Student: What is the target, and where does the binder sit?

Tutor: It is a histidine phosphotransferase ChpT C-terminal domain-containing protein from Paracoccaceae. A nanobody is modelled against a mostly helical surface mixing acidic and hydrophobic side chains. All structures and outcomes here are computed predictions, not measurements.

Student: The target reads: MYQDRQDLTALIGSRICHDLISPLGAISNGLELLVMSGLAQTPEMDLIAQSIENANSKIRFFRVAYGKASKGATLARGEIASILDDYFRGARLSVVWHPMHELQRREVKLAFLAIQCLESSLP
The starting nanobody reads: QVQLQESGGGLVQAGGSLRLSCAKSGRTFTLFVVGWFRQAPGKEREFVAAIKLRNGRTNYADSVKGRFTILRDKGMNTAYLQMNSLEPEDTAVYYCAAALTSDLAESRFIFWGQGTQVTVSS

Predicted complex (target, then binder):
Amino acid sequence: MYQDRQDLTALIGSRICHDLISPLGAISNGLELLVMSGLAQTPEMDLIAQSIENANSKIRFFRVAYGKASKGATLARGEIASILDDYFRGARLSVVWHPMHELQRREVKLAFLAIQCLESSLP
Amino acid sequence: QVQLQESGGGLVQAGGSLRLSCAKSGRTFTLFVVGWFRQAPGKEREFVAAIKLRNGRTNYADSVKGRFTILRDKGMNTAYLQMNSLEPEDTAVYYCAAALTSDLAESRFIFWGQGTQVTVSS
Repeated sequence: MYQDRQDLTALIGSRICHDLISPLGAISNGLELLVMSGLAQTPEMDLIAQSIENANSKIRFFRVAYGKASKGATLARGEIASILDDYFRGARLSVVWHPMHELQRREVKLAFLAIQCLESSLP
Repeated sequence: QVQLQESGGGLVQAGGSLRLSCAKSGRTFTLFVVGWFRQAPGKEREFVAAIKLRNGRTNYADSVKGRFTILRDKGMNTAYLQMNSLEPEDTAVYYCAAALTSDLAESRFIFWGQGTQVTVSS
């Protein structure tokens, strides 16, 4: 049934995003411990920190776009805008989020999926 | 190493305003969040405000929303906390802190200033 496939897809998306958060968190913790132990700042360490943050930004977006949108769950405008700003940082596409109020998570999910469709259609 | 130095604290009457500054110096990692925490005598340190340096988005504790504004400087070397409509319960040592991630959890803030005292009298 279509509903079973859509539920399975959202469950898989939620599971993948959830299972990636912990390893990225562990890498962030390791980097933080190295910095706190007095390791000298290097361009390589900055690249690692930026790469971790870029990955986290993608996961935050993917959790909304592909994860489960529980009935009644909402997202505040500030969080939506932050996710979009981070995800599209440095991208050729820019996105401006106009709604001023919180929205239901399923509504935000549909918007994020639509944005991705537009992104994949551009050069 | 990153060093943070707060300034702008002092004594102010209730209803008054102060602006705290946080200067970043030293060899730096890319910082993703700068924030302000405060600790009143006998209380645990609490989150006040933060700004994400990549996108400029801000977060505030409910107790300060509408009264405090966090700002970043154009060069990303300074953060400010504009505090308006100050109340005696805002009296605390205010700490500037910074993080290598966009996560706002206090444990992620690994760079800390020495703190600046803000005292609000009746």

Tutor: Numbering is sequential along each chain, with no antibody scheme.

Student: Is the binder substitution Arg57Tyr predicted to be an improvement?

Tutor: Yes, an improvement, and it becomes the template, the design we build on. In CDR2, Arg57 forms a salt bridge with target Asp85 but lies near target Arg77. Tyrosine gives up the bridge and rests against target Gly78, Glu79 and Ser82. Relief of charge repulsion may explain the gain.

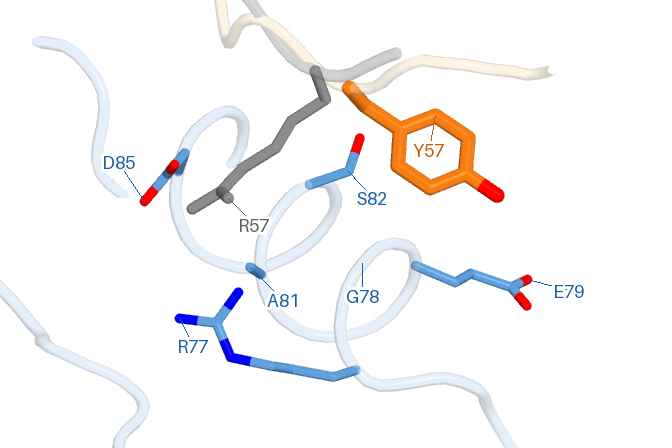
Arg57Tyr, old side chain gray and new orange, with target residues including Arg77, Ser82 and Asp85 in blue. Each close-up shows one of several predicted models, with close polar atoms joined by dashes; the text goes by what most predictions agree on, which may be fewer bonds.

Student: Does Arg108Thr improve predicted binding?

Tutor: No, it makes it far worse. In CDR3, Arg108 forms a salt bridge with target Glu32 and a hydrogen bond with target Asn29. Short, uncharged threonine probably cannot replace these, and the variant has no reliable placement.

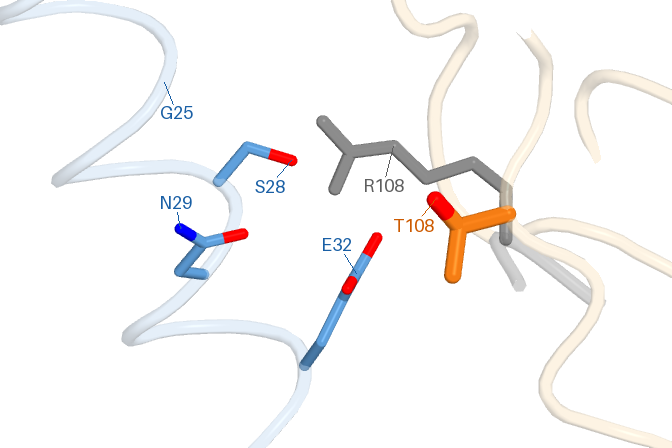
Arg108Thr with target Ser28, Asn29 and Glu32.

Student: Is the binder improved by Arg54Asn + Tyr57Arg + Leu104Phe?

Tutor: It appears not; the prediction hardly changes. In CDR2, the new Asn54 removes a positive charge near target Arg89 and hydrogen-bonds to target Asp86, while Arg57 regains both its salt bridge and its repulsive neighbour. These effects may cancel. CDR3 position 104 makes no lasting contact either way.

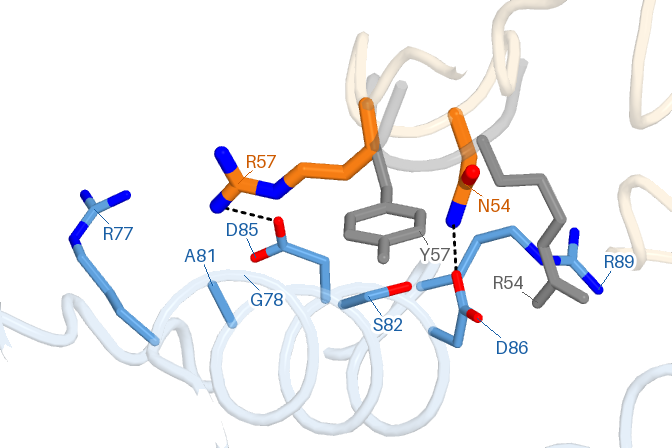
Arg54Asn and Tyr57Arg with target Arg77, Asp85, Asp86 and Arg89.

Student: How would you tag Ser102Asn: better, worse or tie?

Tutor: A predicted tie. This CDR3 residue keeps its backbone hydrogen bond to target Glu53, while its side-chain bond moves from Glu53 to target Asp86, plausibly an even trade.

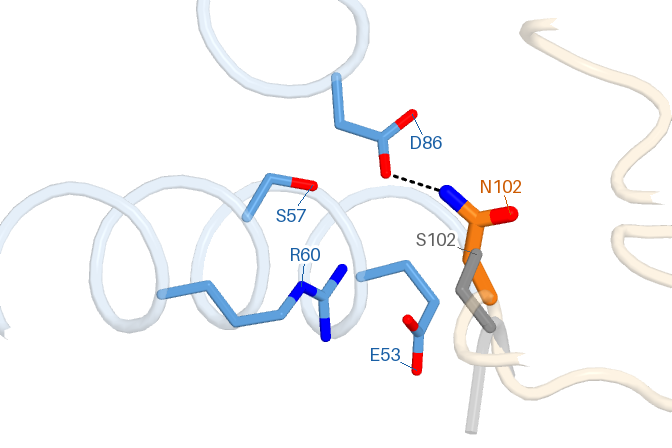
Ser102Asn with target Glu53 and Asp86.

Student: Tyr57Leu would impair recognition of the target. True?

Tutor: Not true; predicted recognition stays steady. Leucine lies against target Ala81 and Ser82, leaving Gly78 and Glu79. It is also uncharged, suggesting that the aromatic ring is dispensable. The template keeps tyrosine.

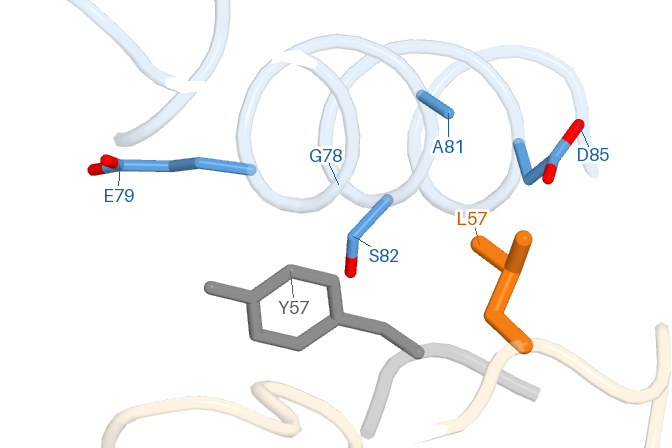
Tyr57Leu with target Gly78, Glu79, Ala81 and Ser82.

Student: Is Phe29Arg + Tyr57Arg + Arg108Asn predicted to improve on the template?

Tutor: No, a large step backward, with no trustworthy docked structure. It puts a charge where CDR1's Phe29 touches target Val35 and Met45, and removes the salt bridge to target Glu32. Either could hurt, but this trial cannot separate the three substitutions.

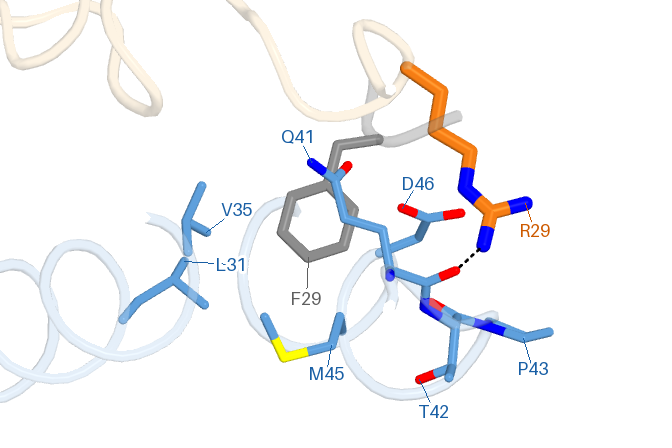
Phe29Arg with target Val35, Gln41, Met45 and Asp46.

Student: Does Thr30Lys + Arg54Asn + Tyr57Arg improve binding?

Tutor: No, predicted binding is far worse, and the complex cannot be modelled with confidence. The latter two substitutions are tolerated alongside Leu104Phe, so suspicion falls on Thr30Lys. In CDR1, Thr30 hydrogen-bonds to target Asp46 through both backbone and side chain, a close fit that long lysine may disrupt despite its complementary charge.

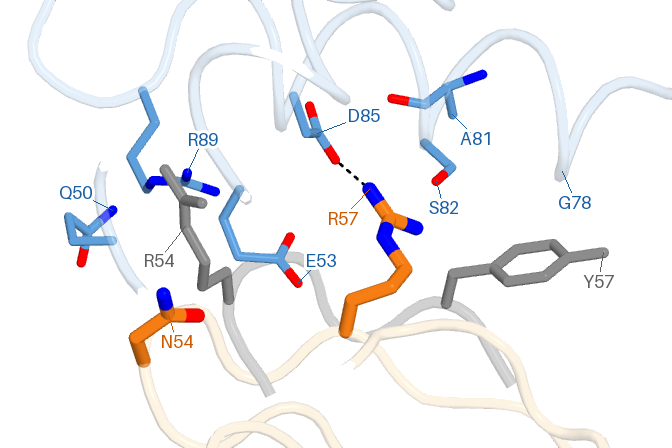
Arg54Asn and Tyr57Arg with target Ser82, Asp85 and Arg89.

Student: Is the binder improved by Arg54Tyr?

Tutor: It appears not; predicted binding is about the same. Tyrosine still leans on target Arg89, without the repulsion, but loses the hydrogen bond to target Asn54. Gain and loss may balance.

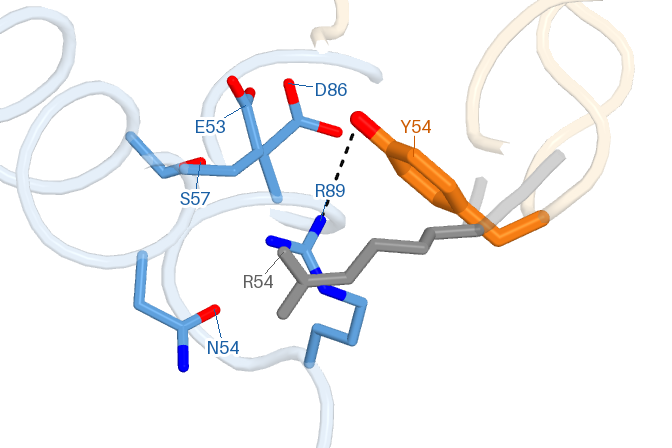
Arg54Tyr with target Asn54, Asp86 and Arg89.

Student: Better, worse or tie for Phe29Leu?

Tutor: Better in the prediction, and it joins the template. Leucine keeps contact with target Gln41, Met45 and Asp46 but leaves Val35, while binder Thr28 gains contact with target Gln41, Thr42 and Pro43. A smaller hydrophobic side chain may let CDR1 settle closer.

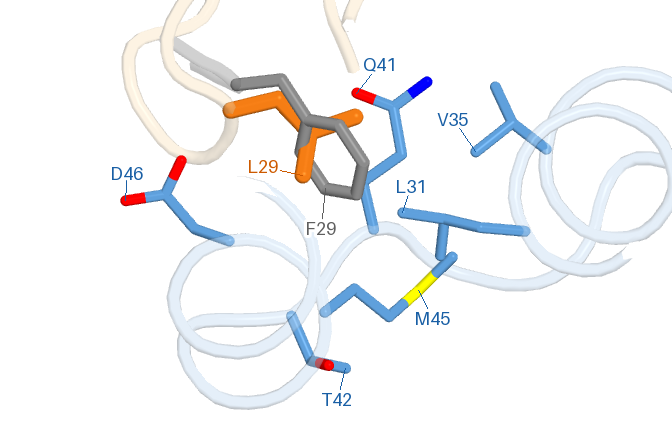
Phe29Leu with target Val35, Gln41, Met45 and Asp46.

Student: Phe32Tyr would impair recognition. True?

Tutor: True, predicted recognition is impaired. In CDR1, Phe32 lies across target Ala49, Gln50 and Glu53; tyrosine retains only Glu53. CDR2 also loses hydrogen bonds to target Asn54 and Asp86. The added hydroxyl seems to fit poorly.

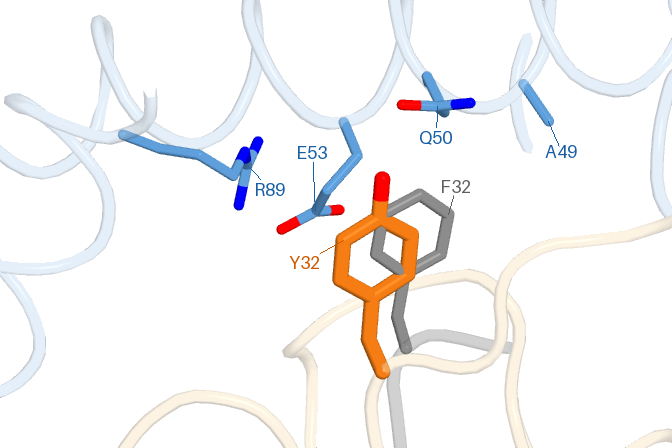
Phe32Tyr with target Ala49, Gln50 and Glu53.

Student: Is Val33Gly + Ala99Gly + Thr101Ser predicted to be an improvement?

Tutor: Yes, and all three enter the template. Their own contacts do not explain it: positions 33 in CDR1 and 99 in CDR3 make no stable ones, and 101 only grazes the target before and after. Smaller residues may let the loops adjust. Binder Leu29 now reaches target Val35, Leu100 reaches target Leu31, and Arg108 shifts its hydrogen bond from target Asn29 to Ser28. No single substitution can take the credit.

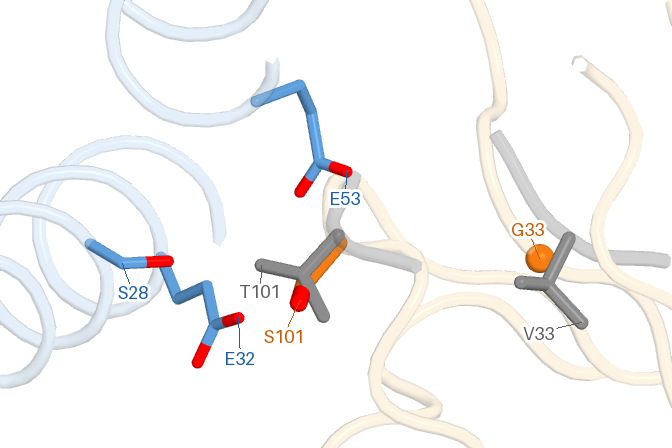
Val33Gly and Thr101Ser with target Ser28, Glu32 and Glu53.

Student: Does Thr30Leu + Phe32Leu + Ile110Val improve binding?

Tutor: No, it makes predicted binding far worse. Position 30 loses its side-chain hydrogen bond to target Asp46, position 32 loses target Gln50, and CDR3 position 110 loses target Val35. Binder Thr28 also comes away from the target loop. The damage may be shared.

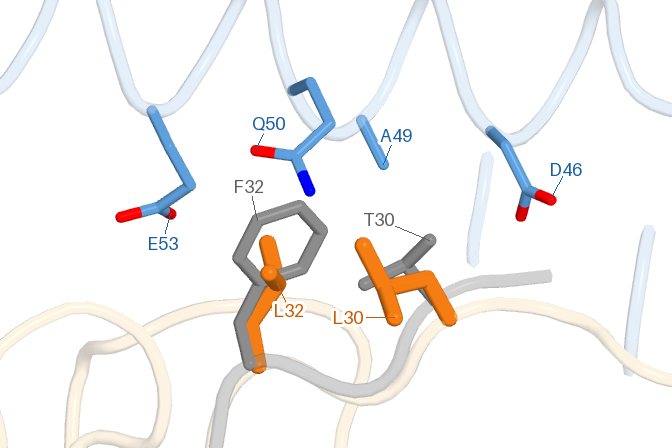
Thr30Leu and Phe32Leu with target Asp46, Ala49, Gln50 and Glu53.

Student: Is the binder improved by Tyr57Glu?

Tutor: It appears not; the prediction stays level. Tyrosine now touches only target Ser82. Glutamate hydrogen-bonds to that serine and forms a salt bridge with target Arg60, but sits near negative target Asp86, and binder Asn55 loses its bonds to Ser82. These changes probably offset each other.

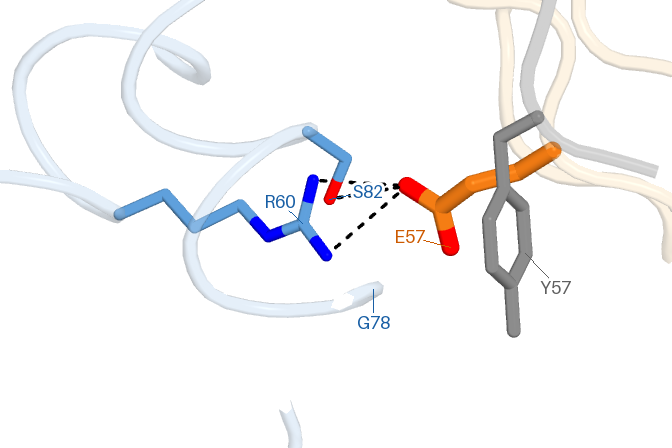
Tyr57Glu with target Arg60, Gly78 and Ser82.

Student: Which tag fits Ile110Tyr: better, worse or tie?

Tutor: Worse, by a large predicted margin. Isoleucine nestles against target Glu32, Val35 and Met36, and tyrosine loses Val35. A broad, flat ring may match this patch less well than a branched aliphatic chain.

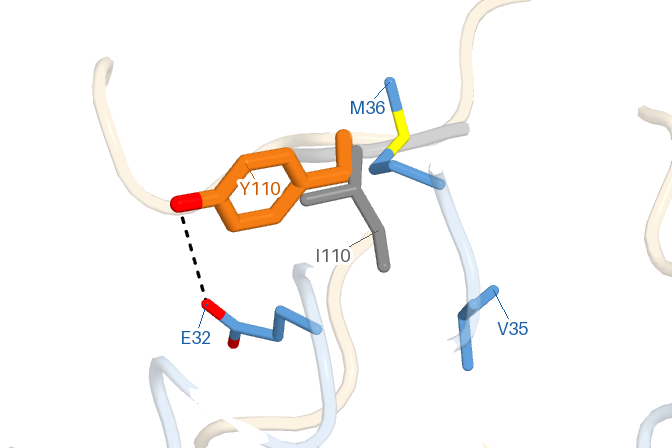
Ile110Tyr with target Glu32, Val35 and Met36.

Student: Phe32Gln + Arg54Asn + Leu100Thr would impair recognition. True?

Tutor: True, predicted recognition is severely impaired, and no dependable binding arrangement emerges. Polar residues replace both Phe32, on the target helix around Ala49, and CDR3's Leu100, against target Leu31. Lost hydrophobic contact is a plausible cause, though no substitution is isolated.

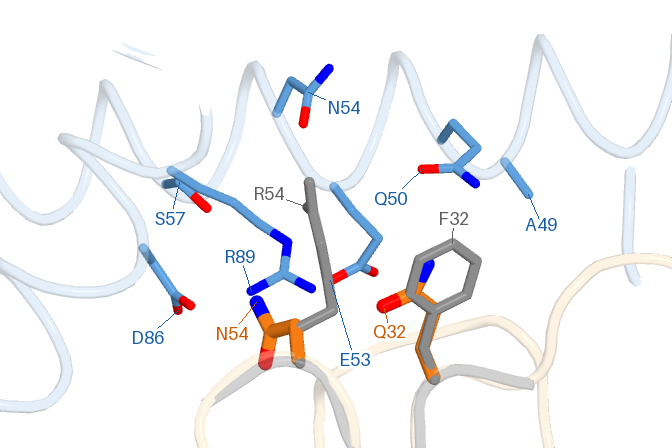
Phe32Gln and Arg54Asn, laid onto the template's pose, with target Ala49, Gln50, Glu53 and Arg89.

Student: Which design is best overall?

Tutor: The one carrying Phe29Leu + Val33Gly + Arg57Tyr + Ala99Gly + Thr101Ser. It has a confidently modelled interface and is predicted to bind far better than the start. It reads: QVQLQESGGGLVQAGGSLRLSCAKSGRTLTLFGVGWFRQAPGKEREFVAAIKLRNGYTNYADSVKGRFTILRDKGMNTAYLQMNSLEPEDTAVYYCAAGLSSDLAESRFIFWGQGTQVTVSS

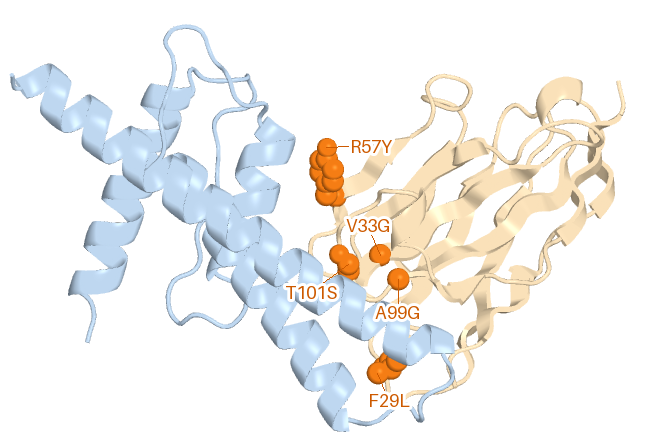
The final complex, target pale blue and binder pale orange, with side chains that differ from the start as orange spheres.

Student: What does this target want from a binder?

Tutor: In CDR3, the predictions favor Arg108 paired with target Glu32, and aliphatic Ile110 and Leu100 on the patch formed by target Leu31, Val35 and Met36. In CDR1, they favor leucine at 29, Thr30 hydrogen-bonded to target Asp46, and Phe32 across target Ala49, Gln50 and Glu53. Small residues at binder positions 33, 99 and 101 help as a group.

Binder positions 54, 57 and 102 are more forgiving, although tyrosine outperforms arginine at 57. The predictions argue against removing Arg108 or placing tyrosine at 32 or 110 and, less certainly, against enlarging Thr30 or making the hydrophobic contacts polar.